The target is a UTRA domain-containing protein from Streptomyces.

Target sequence: MRALTQDIAIEDNAPYYLLEVTRQPGQKDEITEDVMSGAAVREAIVLELAVGTGEIEQNDPSEVVVRWTHRGQTTRSCTYSKVC

Starting minibinder sequence: SRARREALEEIRRELLALHPEASRRLRAGEEDPEDVLFDHRERLRRALRDSLRRYRSRMSERDLGEAKIGGERIFLAVQMGAMELHRELEAAA

Folding the sequences together gives this model.
Amino acid sequence: MRALTQDIAIEDNAPYYLLEVTRQPGQKDEITEDVMSGAAVREAIVLELAVGTGEIEQNDPSEVVVRWTHRGQTTRSCTYSKVC
Amino acid sequence: SRARREALEEIRRELLALHPEASRRLRAGEEDPEDVLFDHRERLRRALRDSLRRYRSRMSERDLGEAKIGGERIFLAVQMGAMELHRELEAAA
Repeated sequence: MRALTQDIAIEDNAPYYLLEVTRQPGQKDEITEDVMSGAAVREAIVLELAVGTGEIEQNDPSEVVVRWTHRGQTTRSCTYSKVC
Repeated sequence: SRARREALEEIRRELLALHPEASRRLRAGEEDPEDVLFDHRERLRRALRDSLRRYRSRMSERDLGEAKIGGERIFLAVQMGAMELHRELEAAA
């Protein structure tokens, strides 16, 4: 299991928009949108990275992007954008 | 709330129910374990999403948010169980 040592730039008290794209073999991509607190975003990212295949692609207070891959192909991406 | 607890109970049940097939595929040794674990993760995530969708209309936005986080914790625990089984099988070989 990969240890998480990177500080996630999420602002816990700010609201974030989630845009999630999930790619599944033999099925259409699934798109999910939501609004989450920064604290919930941080916890979700930490939990998802604990399973070991995701990587933070962008780590900025205004936008954090996490991407999962398998055999060189993106299988899931989550974009968390701070709501002003 | 009752709907949140029911959602989490269903998530636990549905996700644990997927473990026997993953275990069988890992023990058979006929597939690349990385592919088995990836497919298992994808099936777990799909089951999690489907369970949350079934309860969405019965939960407030707050309850739904809490159910999502609780569901992620269950997902992690079940997935780690399969990863640990794989490590045990490698050590025995």

Every structure and outcome here reflects a computer model's view of the interface, and none is a laboratory measurement.

Trial 1 makes the edit L76M, which is predicted to be neutral for binding. Leu76, on the binder's third helix, rests against Val51 in a target helix. Methionine keeps that contact and also reaches the target's Leu47, while the binder's Ile69 and Glu72 give up some packing. One greasy side chain seems to serve as well as the other. The starting design remains the template, the best design so far and the base for the next edit.

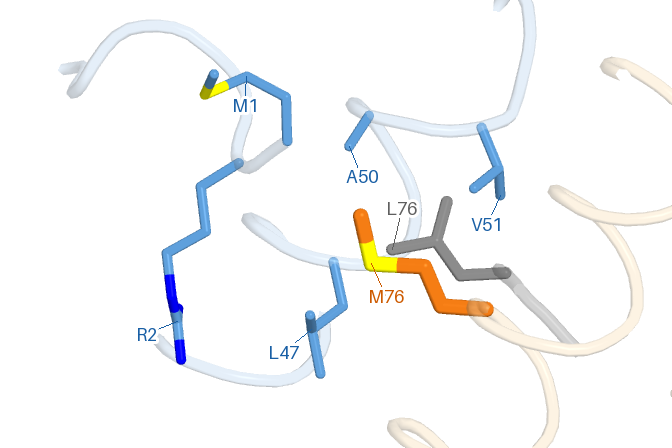
L76M, with the old side chain in gray, the new one in orange, and target residues including Leu47 and Val51 in blue. Only one of the repeated predictions is pictured each time, with dashes for its possible hydrogen bonds; the text goes by what most predictions agree on, which may be fewer bonds.

Trial 2: with R41Y, the binder is predicted to grip the target about the same. Arg41, on the binder's second helix, only grazes the target's Val51 and Thr53. Tyrosine packs against Val51 and Trp68 and hydrogen bonds to Glu48, Trp68 and Arg76. The binder's Arg45 meanwhile trades its salt bridge with the target's Glu48 for one with Glu20. A busier interface need not be a better one, and the edit is dropped.

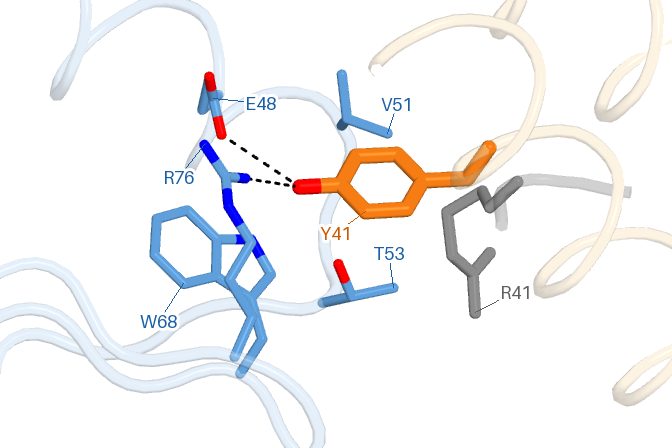
R41Y beside the target's Glu48, Val51, Thr53, Trp68 and Arg76.

Trial 3: as a variant of the template, R45D/L76I is predicted to be a weaker binder. The binder's Arg45 pairs with the target's Glu48 and lies against the like-charged Arg76, while Leu76 touches the target's Val51. One edit reverses a charge and the other puts branching next to the helix backbone. The variant has no reliable docked position, so we cannot tell which matters.

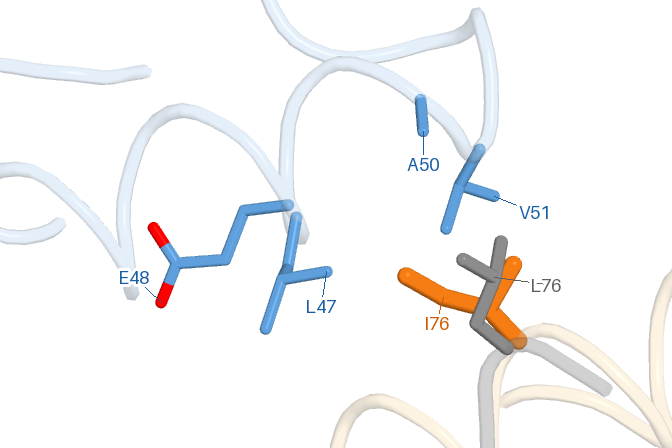
L76I near the target's Leu47, Glu48, Ala50 and Val51.

Trial 4: swapping in F38N is expected to leave a far weaker binder. Phe38, on the binder's second helix, lies against His70 and Thr75 on the target's strands. With asparagine, the model cannot place the binder with confidence. A small polar amide probably cannot replace the broad surface of a ring.

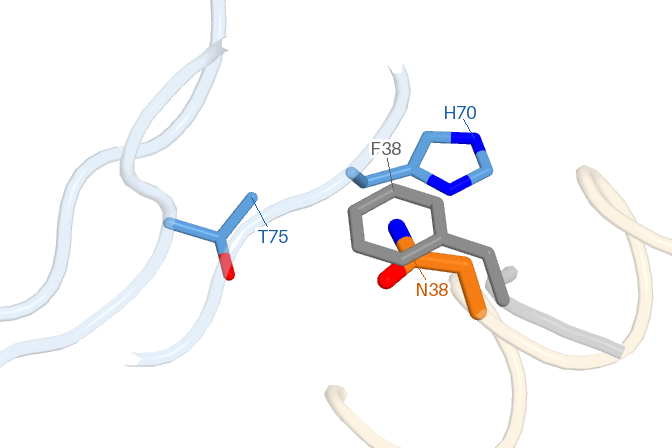
F38N next to the target's His70 and Thr75.

Trial 5: D35S is strongly unfavorable for predicted binding. The binder's Asp35, one helical turn from Phe38, hydrogen bonds to the target's His70 and forms a salt bridge with Arg71 in the adjoining loop. Serine is shorter and uncharged, and no dependable pose emerges. Since this is a lone edit, it suggests that the carboxylate is an anchor.

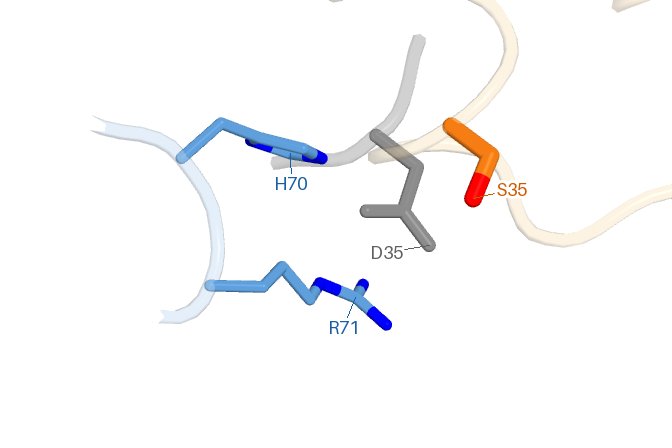
D35S facing the target's His70 and Arg71.

Trial 6: with F75Y/Q79A, the binder is predicted to grip the target better. Both positions are on the binder's third helix. Phe75 only brushes the target's Glu48 and Val51, whereas tyrosine settles onto Val51; alanine largely gives up the contact that Gln79 makes with that same valine. The smaller neighbor may make room for the ring, though neither edit can be credited alone. The binder's Arg45 also loses its salt bridge to the target's Glu48. This variant becomes the template.

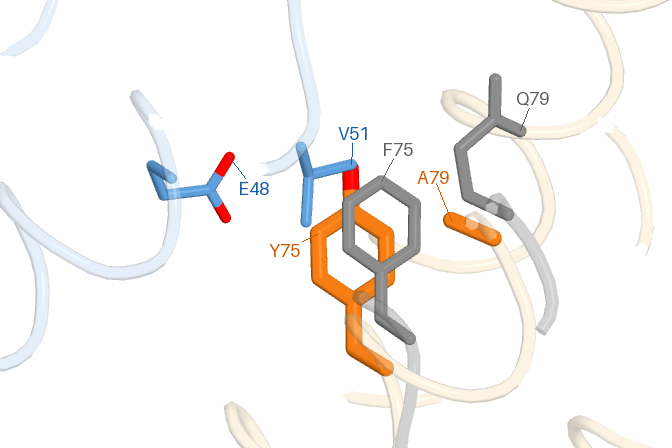
F75Y/Q79A with the target's Glu48 and Val51.

Trial 7: R45V/I69R is modelled as a far weaker binder than the new template. The binder's Arg45 lies along the target's Arg76, and Ile69, on the third helix, packs against the target's Glu43. An arginine at 69 might seem a good partner for that glutamate, yet the variant finds no convincing pose. Lost hydrophobic packing could be responsible, but so could the valine at 45.

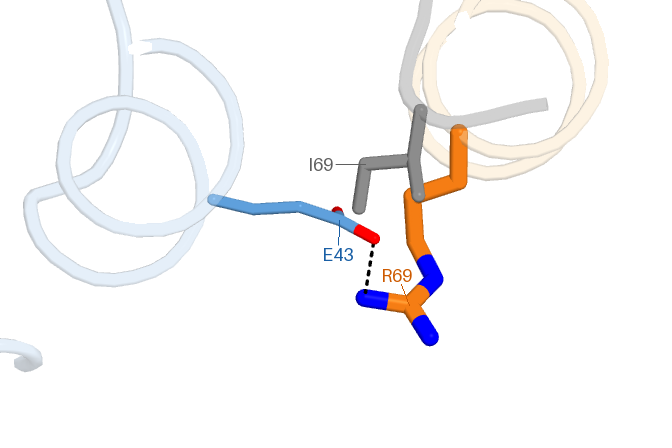
I69R beside the target's Glu43.

Trial 8: swapping in R53A/I69E is expected to weaken binding. Position 53, on the binder's second helix, makes no lasting contact as either residue. Glutamate at 69 loses the isoleucine's packing on the target's Glu43 and only skims Ala40, and the binder's Leu76 comes off the target's Ala50. Both charges tried at 69 accompany losses, which hints at a preference for a nonpolar residue, although each comes with a second edit.

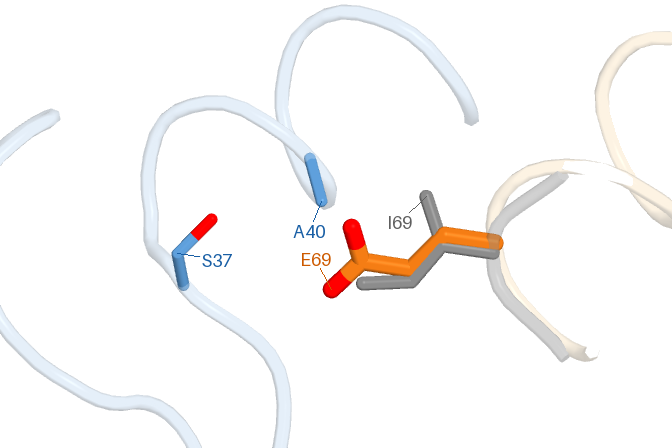
I69E near the target's Ser37 and Ala40, with the old binder laid onto the new pose.

Trial 9: D35E/F38L is predicted to be highly unfavorable for binding. The binder's Asp35 and Phe38 engage the target's His70, Arg71 and Thr75, and after the edits the docking is uncertain. Both changes look conservative, but glutamate holds its charge farther out and leucine has no flat ring. This patch may demand the right shape as well as the right chemistry, though the pair does not show which edit is costly.

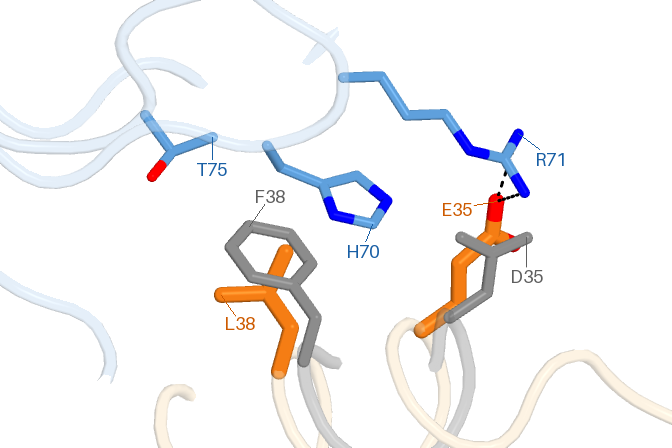
D35E/F38L against the target's His70, Arg71 and Thr75.

Trial 10: with D32M/R49K, the modelled grip is much worse. Asp32, in a binder loop, forms a salt bridge with the target's Arg71, and Arg49, on the second helix, pairs with the target's Glu20 and Glu30. Methionine removes a charge, while lysine keeps one but lacks arginine's wide hydrogen-bonding head. Either could explain why the model no longer settles on a pose.

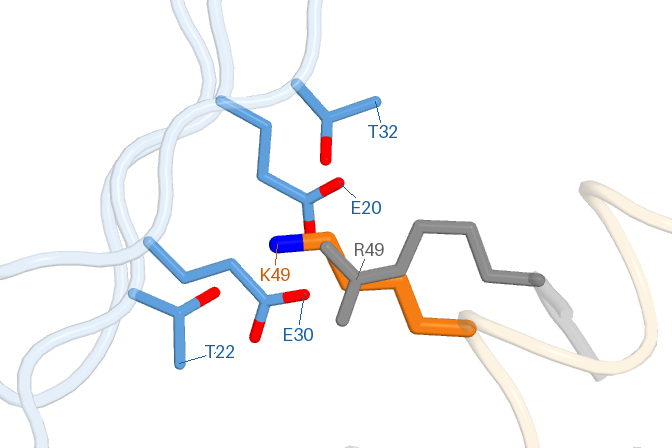
R49K near the target's Glu20, Thr22, Glu30 and Thr32, with the variant laid onto the earlier design's pose.

Trial 11: F38H/E72V is predicted to be about as effective a binder as the template. Histidine at 38 rests on the target's His70 and Thr75 just as phenylalanine does. Set beside the asparagine and leucine variants, this suggests that an aromatic ring is what counts. On the third helix, the binder's Glu72 touches the target's Leu47 and sits near the like-charged Glu48; valine packs on both and removes that repulsion, with no net gain for the pair. The template stays.

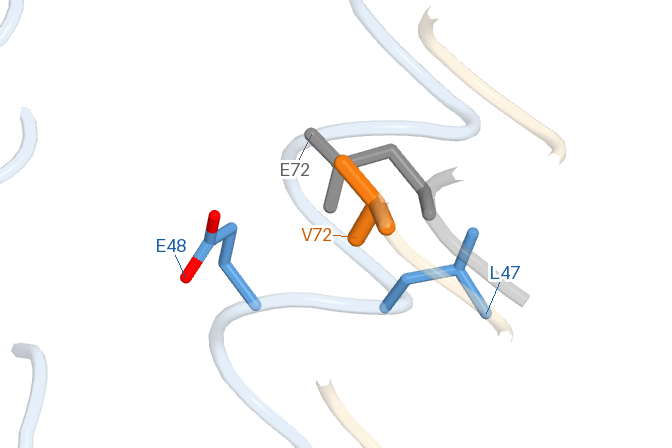
E72V with the target's Leu47 and Glu48.

Trial 12: swapping in R45D/L76V is expected to leave an equally good binder. Aspartate at 45 gives up the arginine's contact with the target's Arg76 and finds no regular partner. Valine at 76 touches the target's Leu47 and Val51, where leucine touches Ala50 and Val51. So Arg45 appears dispensable here, and the loss in trial 3 may depend on the isoleucine or on the earlier template. Neither edit is kept.

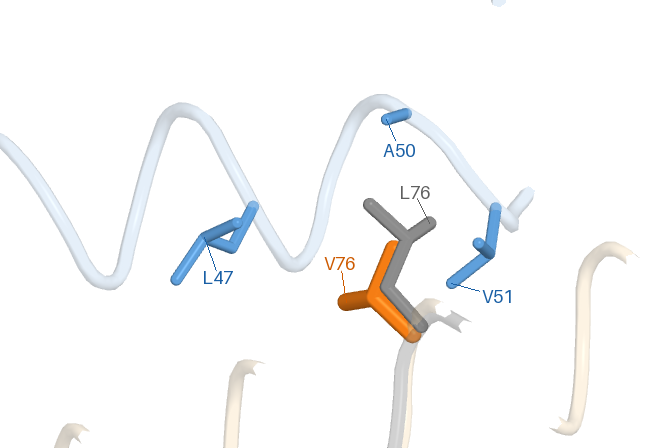
L76V beside the target's Leu47, Ala50 and Val51.

Trial 13: H19Y/G65N is favorable for predicted binding. Position 19, on the binder's first helix, has no stable target contact before or after. Gly65, on the third helix, has none either, but asparagine packs against the target's Ser37 and hydrogen bonds to its backbone. Nearby, the binder's Lys68 gains a hydrogen bond to the backbone of the target's Val35 and packs on Met36, and Ile69 reaches Ala39, although Leu76 leaves Ala50. An amide suits the exposed backbone of a strand, which makes Asn65 the likelier contributor, but it is not tested alone. Both edits enter the template.

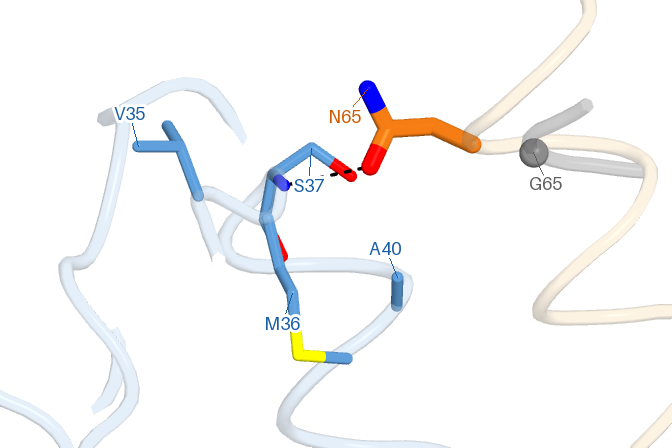
G65N alongside the target's Val35, Met36, Ser37 and Ala40.

Trial 14: with P20D, the binder is predicted to grip the target worse. Neither residue at this first-helix position holds on to the target, yet the pose shifts. The binder's Arg49 and Arg56 lose their salt bridges to the target's Glu30 and Asp34, and Asn65 loses its bond to Ser37. New contacts, including a salt bridge from the binder's Glu42 to the target's Arg76, do not compensate. The rigid proline may help set the binder's shape.

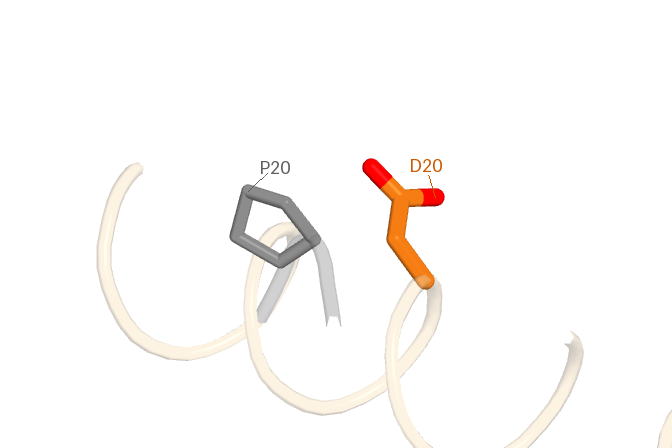
P20D, with no target residue close enough to be drawn.

Trial 15: as a variant of the template, G81A is predicted to be a stronger binder. Position 81, on the third helix, has no persistent target contact as glycine or alanine, and the only gain is packing between the binder's Glu72 and the target's Glu48. The contacts explain little. Alanine favors helices much more than glycine does, so it may steady this binding helix. The edit is carried forward.

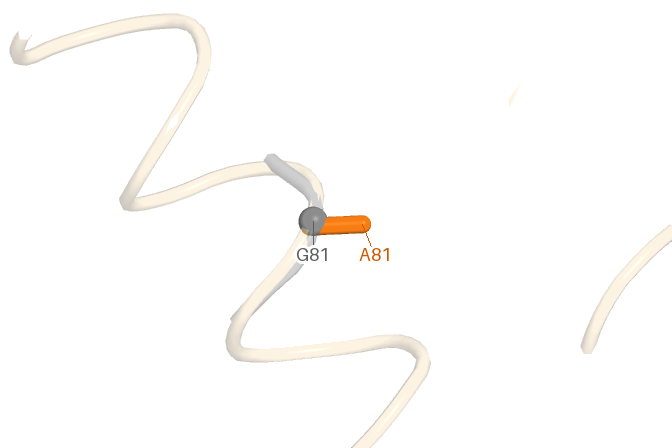
G81A, with no target residue near enough to appear.

Trial 16: swapping in Y75E is expected to leave a much weaker binder. In this template the binder's Tyr75 packs against the target's Glu48. Glutamate removes the ring and would put a negative charge beside another, and the model loses confidence in the docking. Both changes plausibly hurt, since phenylalanine and tyrosine are each accommodated here.

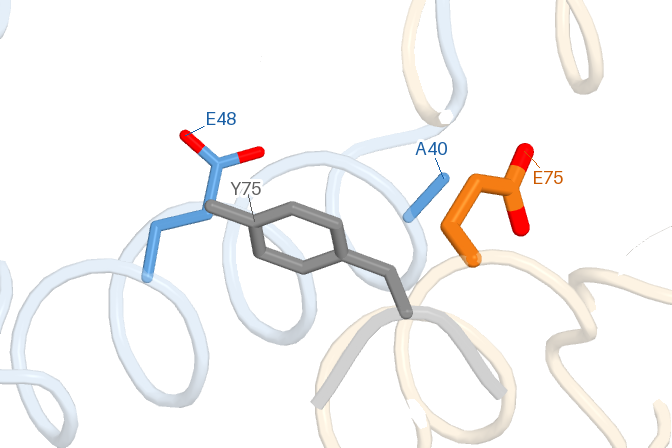
Y75E near the target's Ala40 and Glu48, with the variant laid onto the earlier design's pose.

Trial 17: L48R is predicted to be favorable for binding. Leu48, on the binder's second helix, makes no sustained contact with the target. Arginine reaches across to form a salt bridge with the target's Glu48, and the binder's Glu72 gains packing on Glu43. The new charge also lies near the target's Arg76, but the attraction apparently outweighs that repulsion. This variant becomes the template.

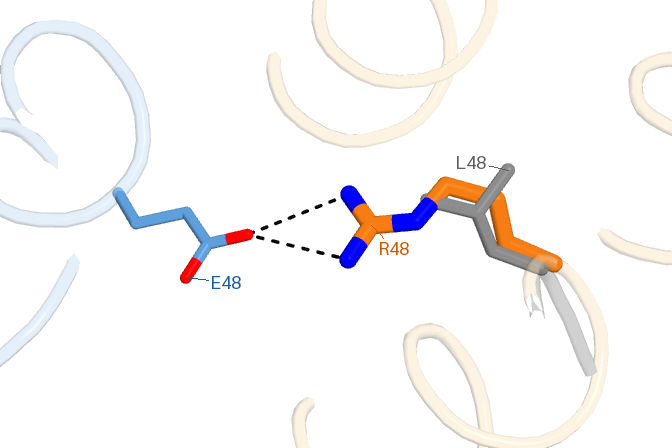
L48R on the binder, opposite the target's Glu48.

Trial 18: with E72S, the predicted grip is about the same. The binder's Glu72 packs against the target's Glu43, Ala44 and Glu48, at the price of a like charge near Glu48. Serine touches only Glu43, and the binder's Arg56 loses its salt bridge to the target's Asp34. Lost contact may offset relieved repulsion, or, as the valine variant also suggests, the position may simply be tolerant. The template is unchanged.

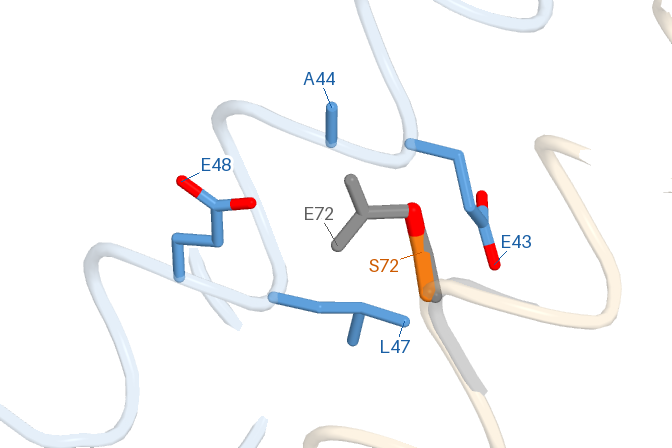
E72S with the target's Glu43, Ala44, Leu47 and Glu48.

The best design overall is the template from trial 17, which carries H19Y/L48R/G65N/F75Y/Q79A/G81A. It is predicted to bind far better than the starting design, and its interface is modelled with confidence.

Final sequence: SRARREALEEIRRELLALYPEASRRLRAGEEDPEDVLFDHRERLRRARRDSLRRYRSRMSERDLNEAKIGGERIYLAVAMAAMELHRELEAAA

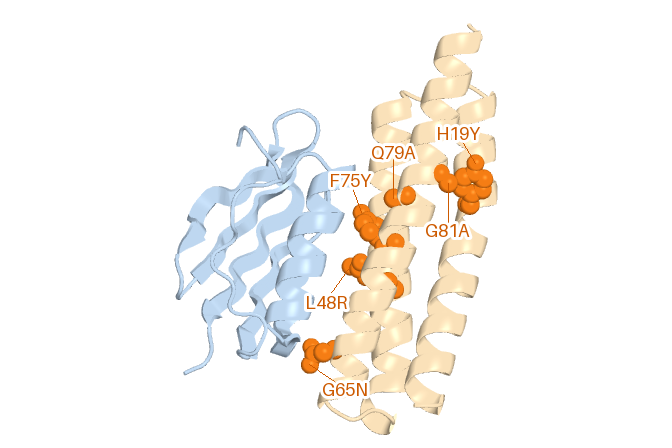
The whole final complex, with the target in pale blue, the binder in pale orange, and side chains that differ from the start as orange spheres.

At the target's His70, Arg71 and Thr75, the predictions favor aspartate at binder position 35 and an aromatic ring at 38, supported by Asp32. Along the target's strands, they favor a binder with Arg49 facing Glu30, Lys68 facing Asp34, and Asn65 bonding to the backbone of Ser37. Against the target's helix, they favor an aromatic residue at 75, with tyrosine and Ala79 the best pairing seen, nonpolar side chains at 69 and 76, and arginine at 48 to meet Glu48. Positions 41, 45 and 72 appear more forgiving. Away from the interface, proline at 20 and alanine at 81 are preferred.

The predictions argue against serine at 35, asparagine at 38, aspartate at 20 and glutamate at 75. On the less direct evidence of paired edits, they also discourage a charge at 69, glutamate at 35 with leucine at 38, and replacing the binder's Asp32 and Arg49 together.